Biochemist: The target is the regulatory protein Spx from Lactococcus, and the binder is a helical miniprotein of 63 residues.

Target sequence: MIKIYTREGCTSSLKTKDWLESHGIEFEQREILQLSQQDMTHLLSLTDLGFEELLKLKGKQSKENLQTLFHFNEWSLTECVQFLKYHTEFLKTPIILDQEKYMMGYNSEEIRKFLPKSYRKMEIRIQRK

Starting binder: MSEEERLVDELIDRKAHTLARRAREGRSEDEIRRRISRAAQLFPGQRERARRELIRRLRRRLQ

Predicted structure:
């Protein structure tokens, strides 16, 4: 089951929801405030760069978020996870997550990795006609 | 087992699973080693222990 974590008023969150719906893909939507420790741990396990990938590092809050990232190097894993659970304003949205894949923010090419194999087989057949 | 130790153990195991999948996808041994080093950064204060455990679990999963 694909799960998406979104924020009210986030354009990228709306694009992601619209894309999944338009492709008939089932998903469970949650607000970013509902990000569980279990899902954060799973997300971290899928990343290459760890916490850095999860944080908003562009825009007005980028400097504060970078300072927070430096503090994570001195905190335990539990402290970092707890901090982000109670300070979700530091997190990128949307977060798209399933058992083996993730995406941070909306990317029209990357999101295609969430298409089921049956959909891709149908698409190839149509193109060959 | 403390809450921290349980969370660390869970993340190490999940990370080893991810790395094993990427190795089977044809990623080079050098790239996997670099990814292990980056993954160990998630565990401040115990980076070398985490690195050794990741390597051990990765090898077991690839057998």

Where is the site?

Structural biologist: It spans the target's helical stretch from Q37 to L46, the loop that follows, and the region around L77 and T78, with E100 nearby. All structures and outcomes here are computed, not measured, so real binding may differ. Each step mutates the incumbent, the best binder so far.

Biochemist: What's the predicted binding outcome of E4D?

Structural biologist: A large reduction. In the binder's first helix, E4 hydrogen-bonds to target T78 and the backbone of L77 and T78. The shorter aspartate keeps those bonds and adds one to target S76, so the contacts don't explain the loss.

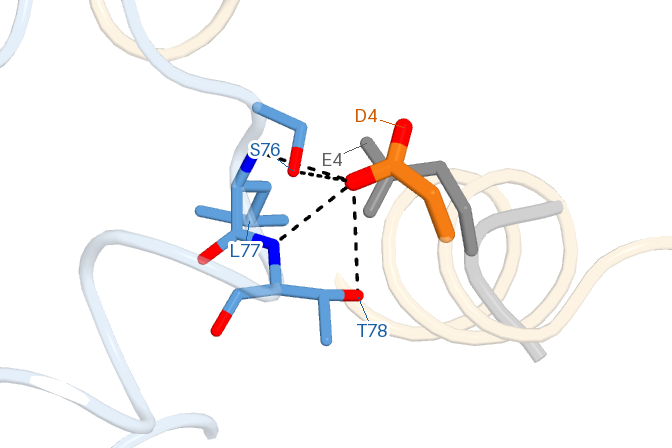
E4D beside target S76, L77 and T78, with the old side chain gray, the new one orange and target residues blue. Each close-up shows one of several predicted models, with close polar atoms joined by dashes; some don't hold up in repeat predictions, and the text doesn't count them.

Biochemist: Is predicted binding enhanced by E4I+E10D+R47H?

Structural biologist: No, greatly diminished, and the binder cannot be placed reliably. Binder E10 rests against target T41, while R47 only grazes target N73. Isoleucine cannot make E4's side-chain hydrogen bonds, a plausible cost, though the mutations aren't separated.

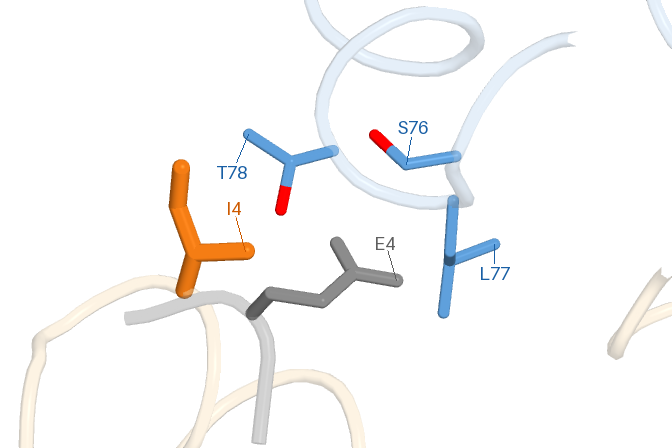
E4I laid onto the earlier design's pose, near target S76, L77 and T78.

Biochemist: How is the computed favourability of binding affected by E4D+L11M+R21F?

Structural biologist: It drops sharply, again without a dependable pose. In the incumbent, L11 nestles among target T41, L44, S45 and L77, and R21 hydrogen-bonds to the backbone of target E100. Phenylalanine cannot supply that bond, but E4D alone already does comparable harm.

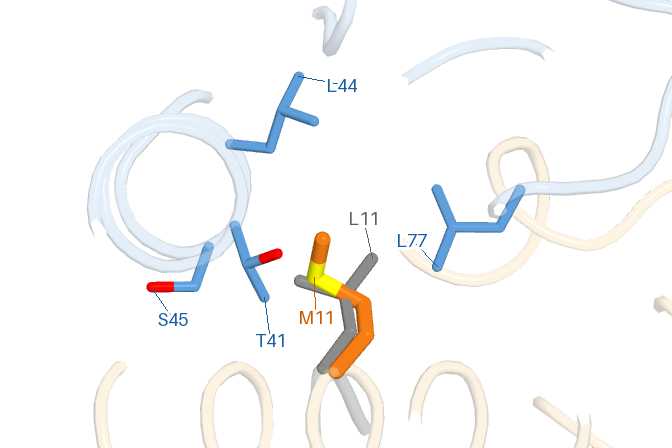
L11M among target T41, L44, S45 and L77.

Biochemist: What's the expected outcome of Q41Y?

Structural biologist: An improvement, so this becomes the incumbent. Neither side chain at this position in the binder's second helix keeps contact with the target. Any benefit is presumably indirect.

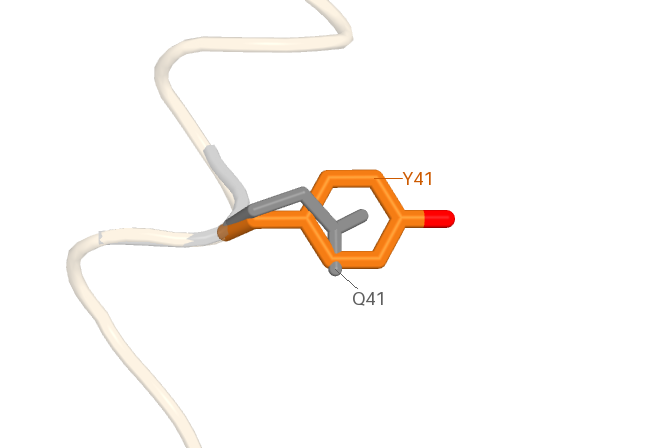
Q41Y, with no target residue close enough to draw.

Biochemist: Is modelled binding enhanced by Q46F?

Structural biologist: No, much diminished. This binder loop position makes no lasting target contact either way. Elsewhere, binder E4 gains contact with target S76, but T18 loses its bond to the target's S45 backbone and L42 leaves target F51. That suggests a shift in how the binder sits.

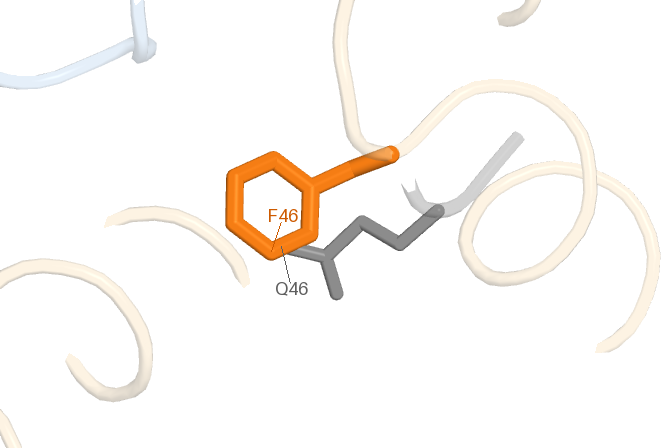
Q46F, with no target residue near enough to show.

Biochemist: How does K15I+R38T+Q46F affect the predicted favourability of binding?

Structural biologist: It goes up, and all three are carried forward. Binder I15 gives up lysine's hydrogen bonds to the backbone of target S45 and T47 but still lies against S45. In the second helix, T38 trades arginine's contact with target L49 for a bond to the D48 backbone, and binder R35 now also leans on D48. F46 still has no steady partner. Since Q46F hurts alone, its companions apparently offset it or change its effect.

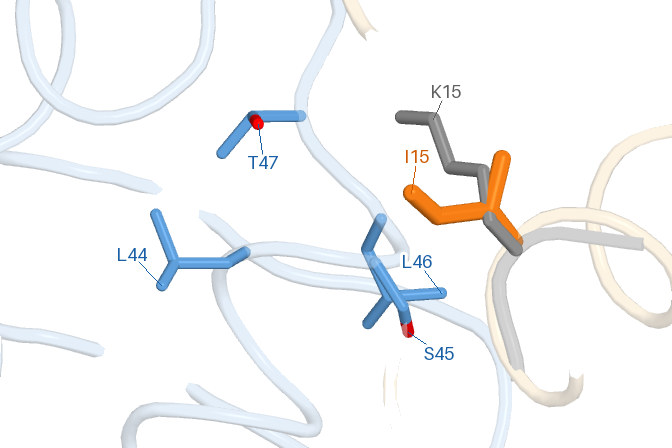
K15I beside target L44, S45, L46 and T47.

Biochemist: What's the computed outcome of E4D+A39L+R49D?

Structural biologist: A large reduction. D4 again adds a bond to target S76, while binder positions 39 and 49 stay off the interface. Binder T38 loses its bond to target D48, L42 moves from target F51 to L49, and F43 meets F51. No single culprit stands out.

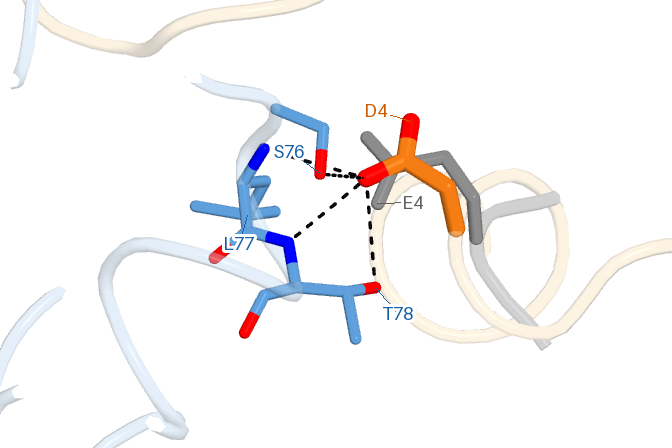
E4D next to target S76, L77 and T78.

Biochemist: Is binding expected to be enhanced by L7R?

Structural biologist: No, diminished. Binder L7 lies against target Q37, L77 and T78. Arginine hydrogen-bonds to Q37 and T78 and touches L77 and V81. I infer that those bonds don't repay putting a charge beside nonpolar groups that suit leucine.

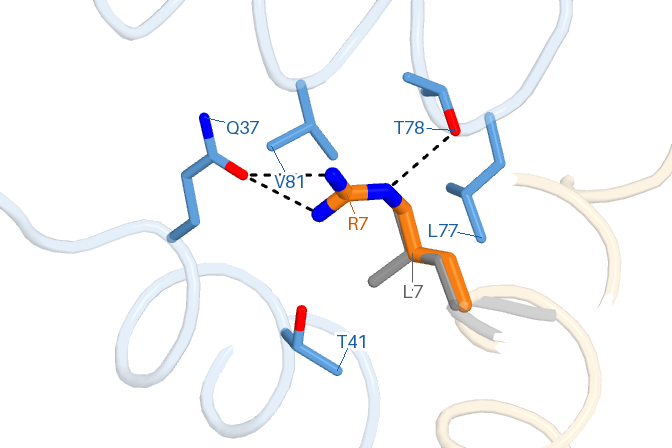
L7R among target Q37, T41, L77, T78 and V81.

Biochemist: What does E4D+F43M+L58T do to the modelled favourability of binding?

Structural biologist: It falls steeply. D4 makes the same bonds as in earlier variants, binder residue 43 just brushes target L77 either way, and 58 has no steady target contact. Binder L42 gains target G50, while T38 loses its bond to target D48. The cause is unclear.

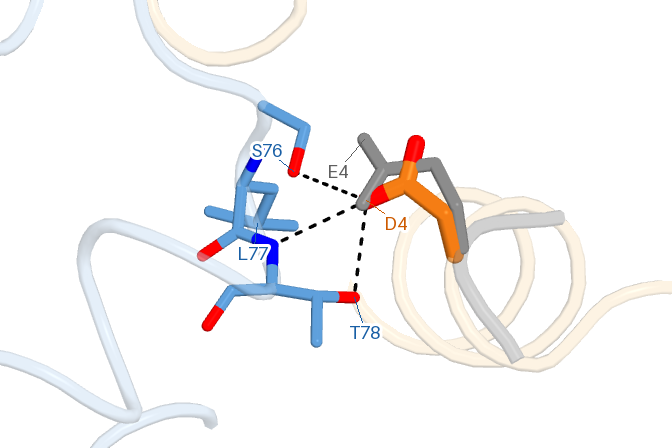
E4D alongside target S76, L77 and T78.

Biochemist: What's the predicted outcome of R27D+F43M+E48A?

Structural biologist: No meaningful shift, so the incumbent stays. Binder positions 27, in a loop, and 48, in the third helix, lie off the interface, and M43 grazes target L77 as phenylalanine does. That fits their tolerance of these changes.

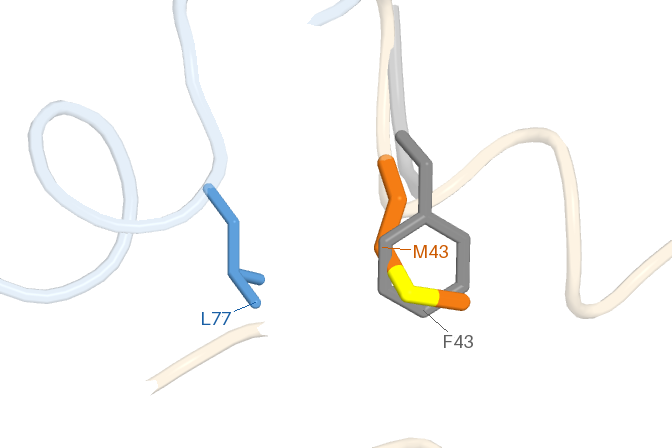
F43M near target L77.

Biochemist: Is computed binding enhanced by A39L alone?

Structural biologist: No, diminished. Neither residue holds a target contact. The extra bulk might disturb how the binder's second helix fits against its neighbours, but that is conjecture.

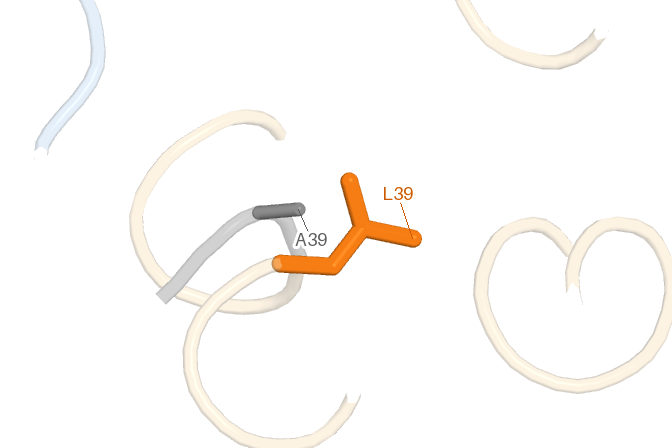
A39L, with no target residue within drawing range.

Biochemist: How is the expected favourability of binding affected by L58T alone?

Structural biologist: It is essentially unaffected, and the mutation isn't kept. This third-helix position doesn't engage the target as leucine or as the smaller, polar threonine.

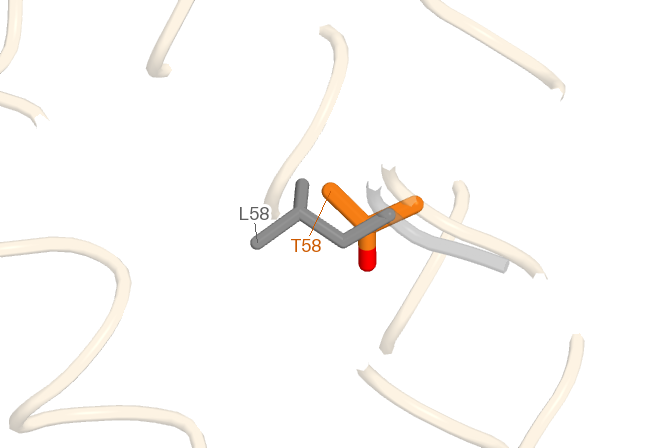
L58T, with no target residue close enough to include.

Biochemist: What's the modelled outcome of L11H+I15R+L42M?

Structural biologist: A large reduction, with no trustworthy placement. The incumbent sets L11 between target T41, L44, S45 and L77, I15 on target S45, and L42 on target F51. Polar histidine may suit L11's partly nonpolar niche poorly, but all three contacts are altered together.

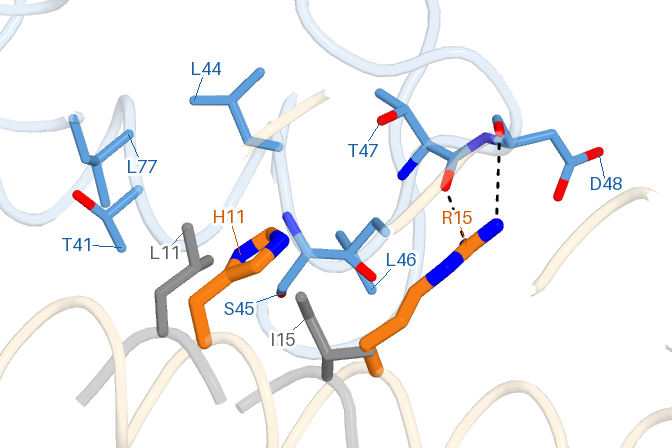
L11H and I15R near target T41, L44, S45, L46, T47, D48 and L77.

Biochemist: Is predicted binding enhanced by E3D+E4P+R14H?

Structural biologist: No, greatly diminished, and the pose is uncertain. Binder E3 hardly reaches target T78, but R14 lies along target T41, H42 and S45 and hydrogen-bonds to H42. Histidine lacks that reach, and proline lacks E4's carboxylate, so either could contribute.

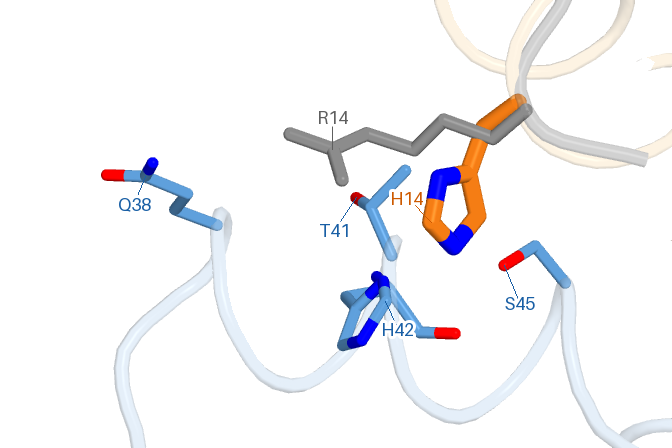
R14H laid onto the earlier design's pose, near target Q38, T41, H42 and S45.

Biochemist: How does V8Y+R14K+R27K affect the computed favourability of binding?

Structural biologist: It goes far down. Binder Y8 presses on target L77, which valine only skims, while E4 loses its nonpolar contact there. K14 retains target T41 and S45 but loses H42, and position 27 stays clear. Charge alone may not replace arginine, though tyrosine's bulk could also be responsible.

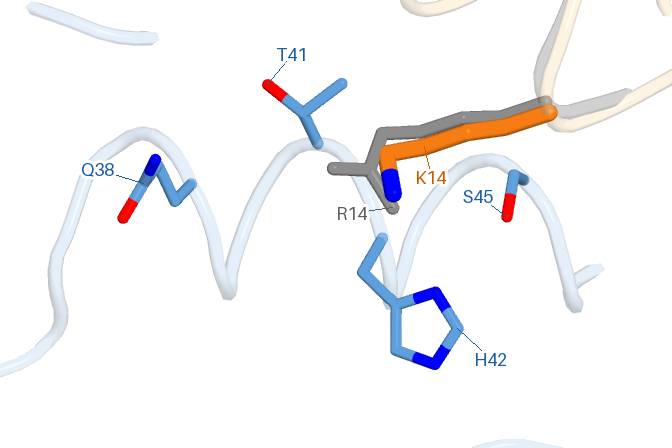
R14K beside target Q38, T41, H42 and S45.

Biochemist: What's the expected outcome of E4D+R49D+L58T?

Structural biologist: An improvement, giving a new incumbent. D4 bonds to target S76, T78 and the L77 and T78 backbone, while binder positions 49 and 58 remain off the interface. Binder F43 gains target L44 and G50, L42 moves from target F51 to L49, and T38 loses its bond to target D48. Losing variants have the same D4 bonds, and L58T alone is neutral, so the benefit may depend on the combination, perhaps through better seating of F43.

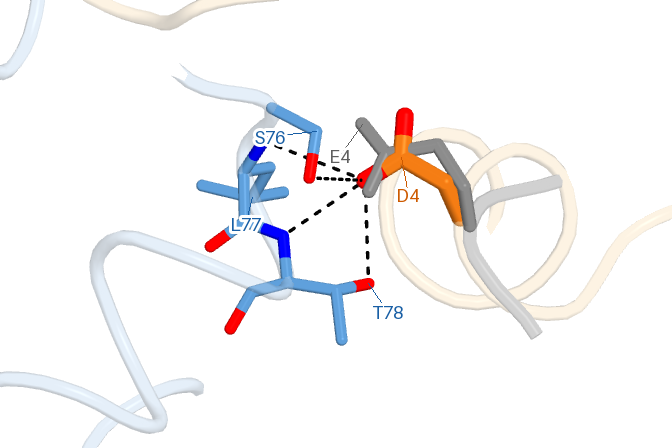
E4D against target S76, L77 and T78.

Biochemist: Is modelled binding enhanced by L7V+R22H+R35K?

Structural biologist: No, much diminished, with no reliable pose. Binder L7 covers target L77 and T78, R22 and R35 form salt bridges with target D48, and R22 also bonds to the target's L46 backbone. Valine is shorter, histidine mostly uncharged, and lysine offers fewer hydrogen-bond donors. Any of these could matter.

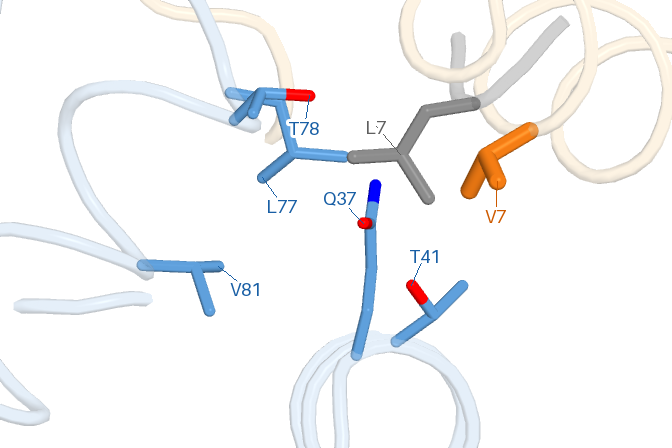
L7V near target Q37, T41, L77, T78 and V81.

Biochemist: Which design comes out best?

Structural biologist: The one carrying E4D+K15I+R38T+Q41Y+Q46F+R49D+L58T. It is predicted to bind far better than the start, with a confidently modelled interface.

Final binder: MSEDERLVDELIDRIAHTLARRAREGRSEDEIRRRISTAAYLFPGFREDARRELIRRTRRRLQ

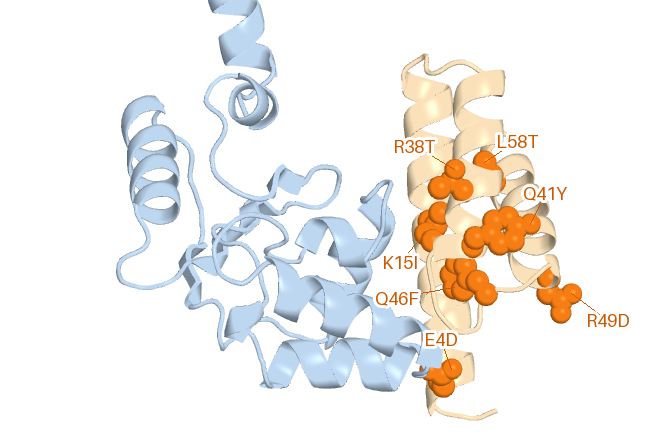
The final complex, with the target pale blue, the binder pale orange and side chains that differ from the start as orange spheres.

Biochemist: So what does this target want from a binder?

Structural biologist: The predictions favour a first helix with an acidic residue at 4, bonding around target L77 and T78. Aspartate comes out ahead only alongside R49D+L58T. Leucines at binder positions 7 and 11 cover target L77, and I15 lies against target S45.

They also favour keeping the binder's arginines: R14 along target T41 and H42, R21 at the E100 backbone, and R22 and R35 paired with target D48. That evidence, like the evidence for L11 and I15, comes from combined mutations. Nonpolar binder residues L42, F43 and P44 complete the interface over target L49, F51 and L77.

The predictions argue against arginine at binder position 7, leucine at 39, and E4D or Q46F on their own. Extra hydrogen bonds don't guarantee better predicted binding, and positions off the interface, such as binder 41, can still matter.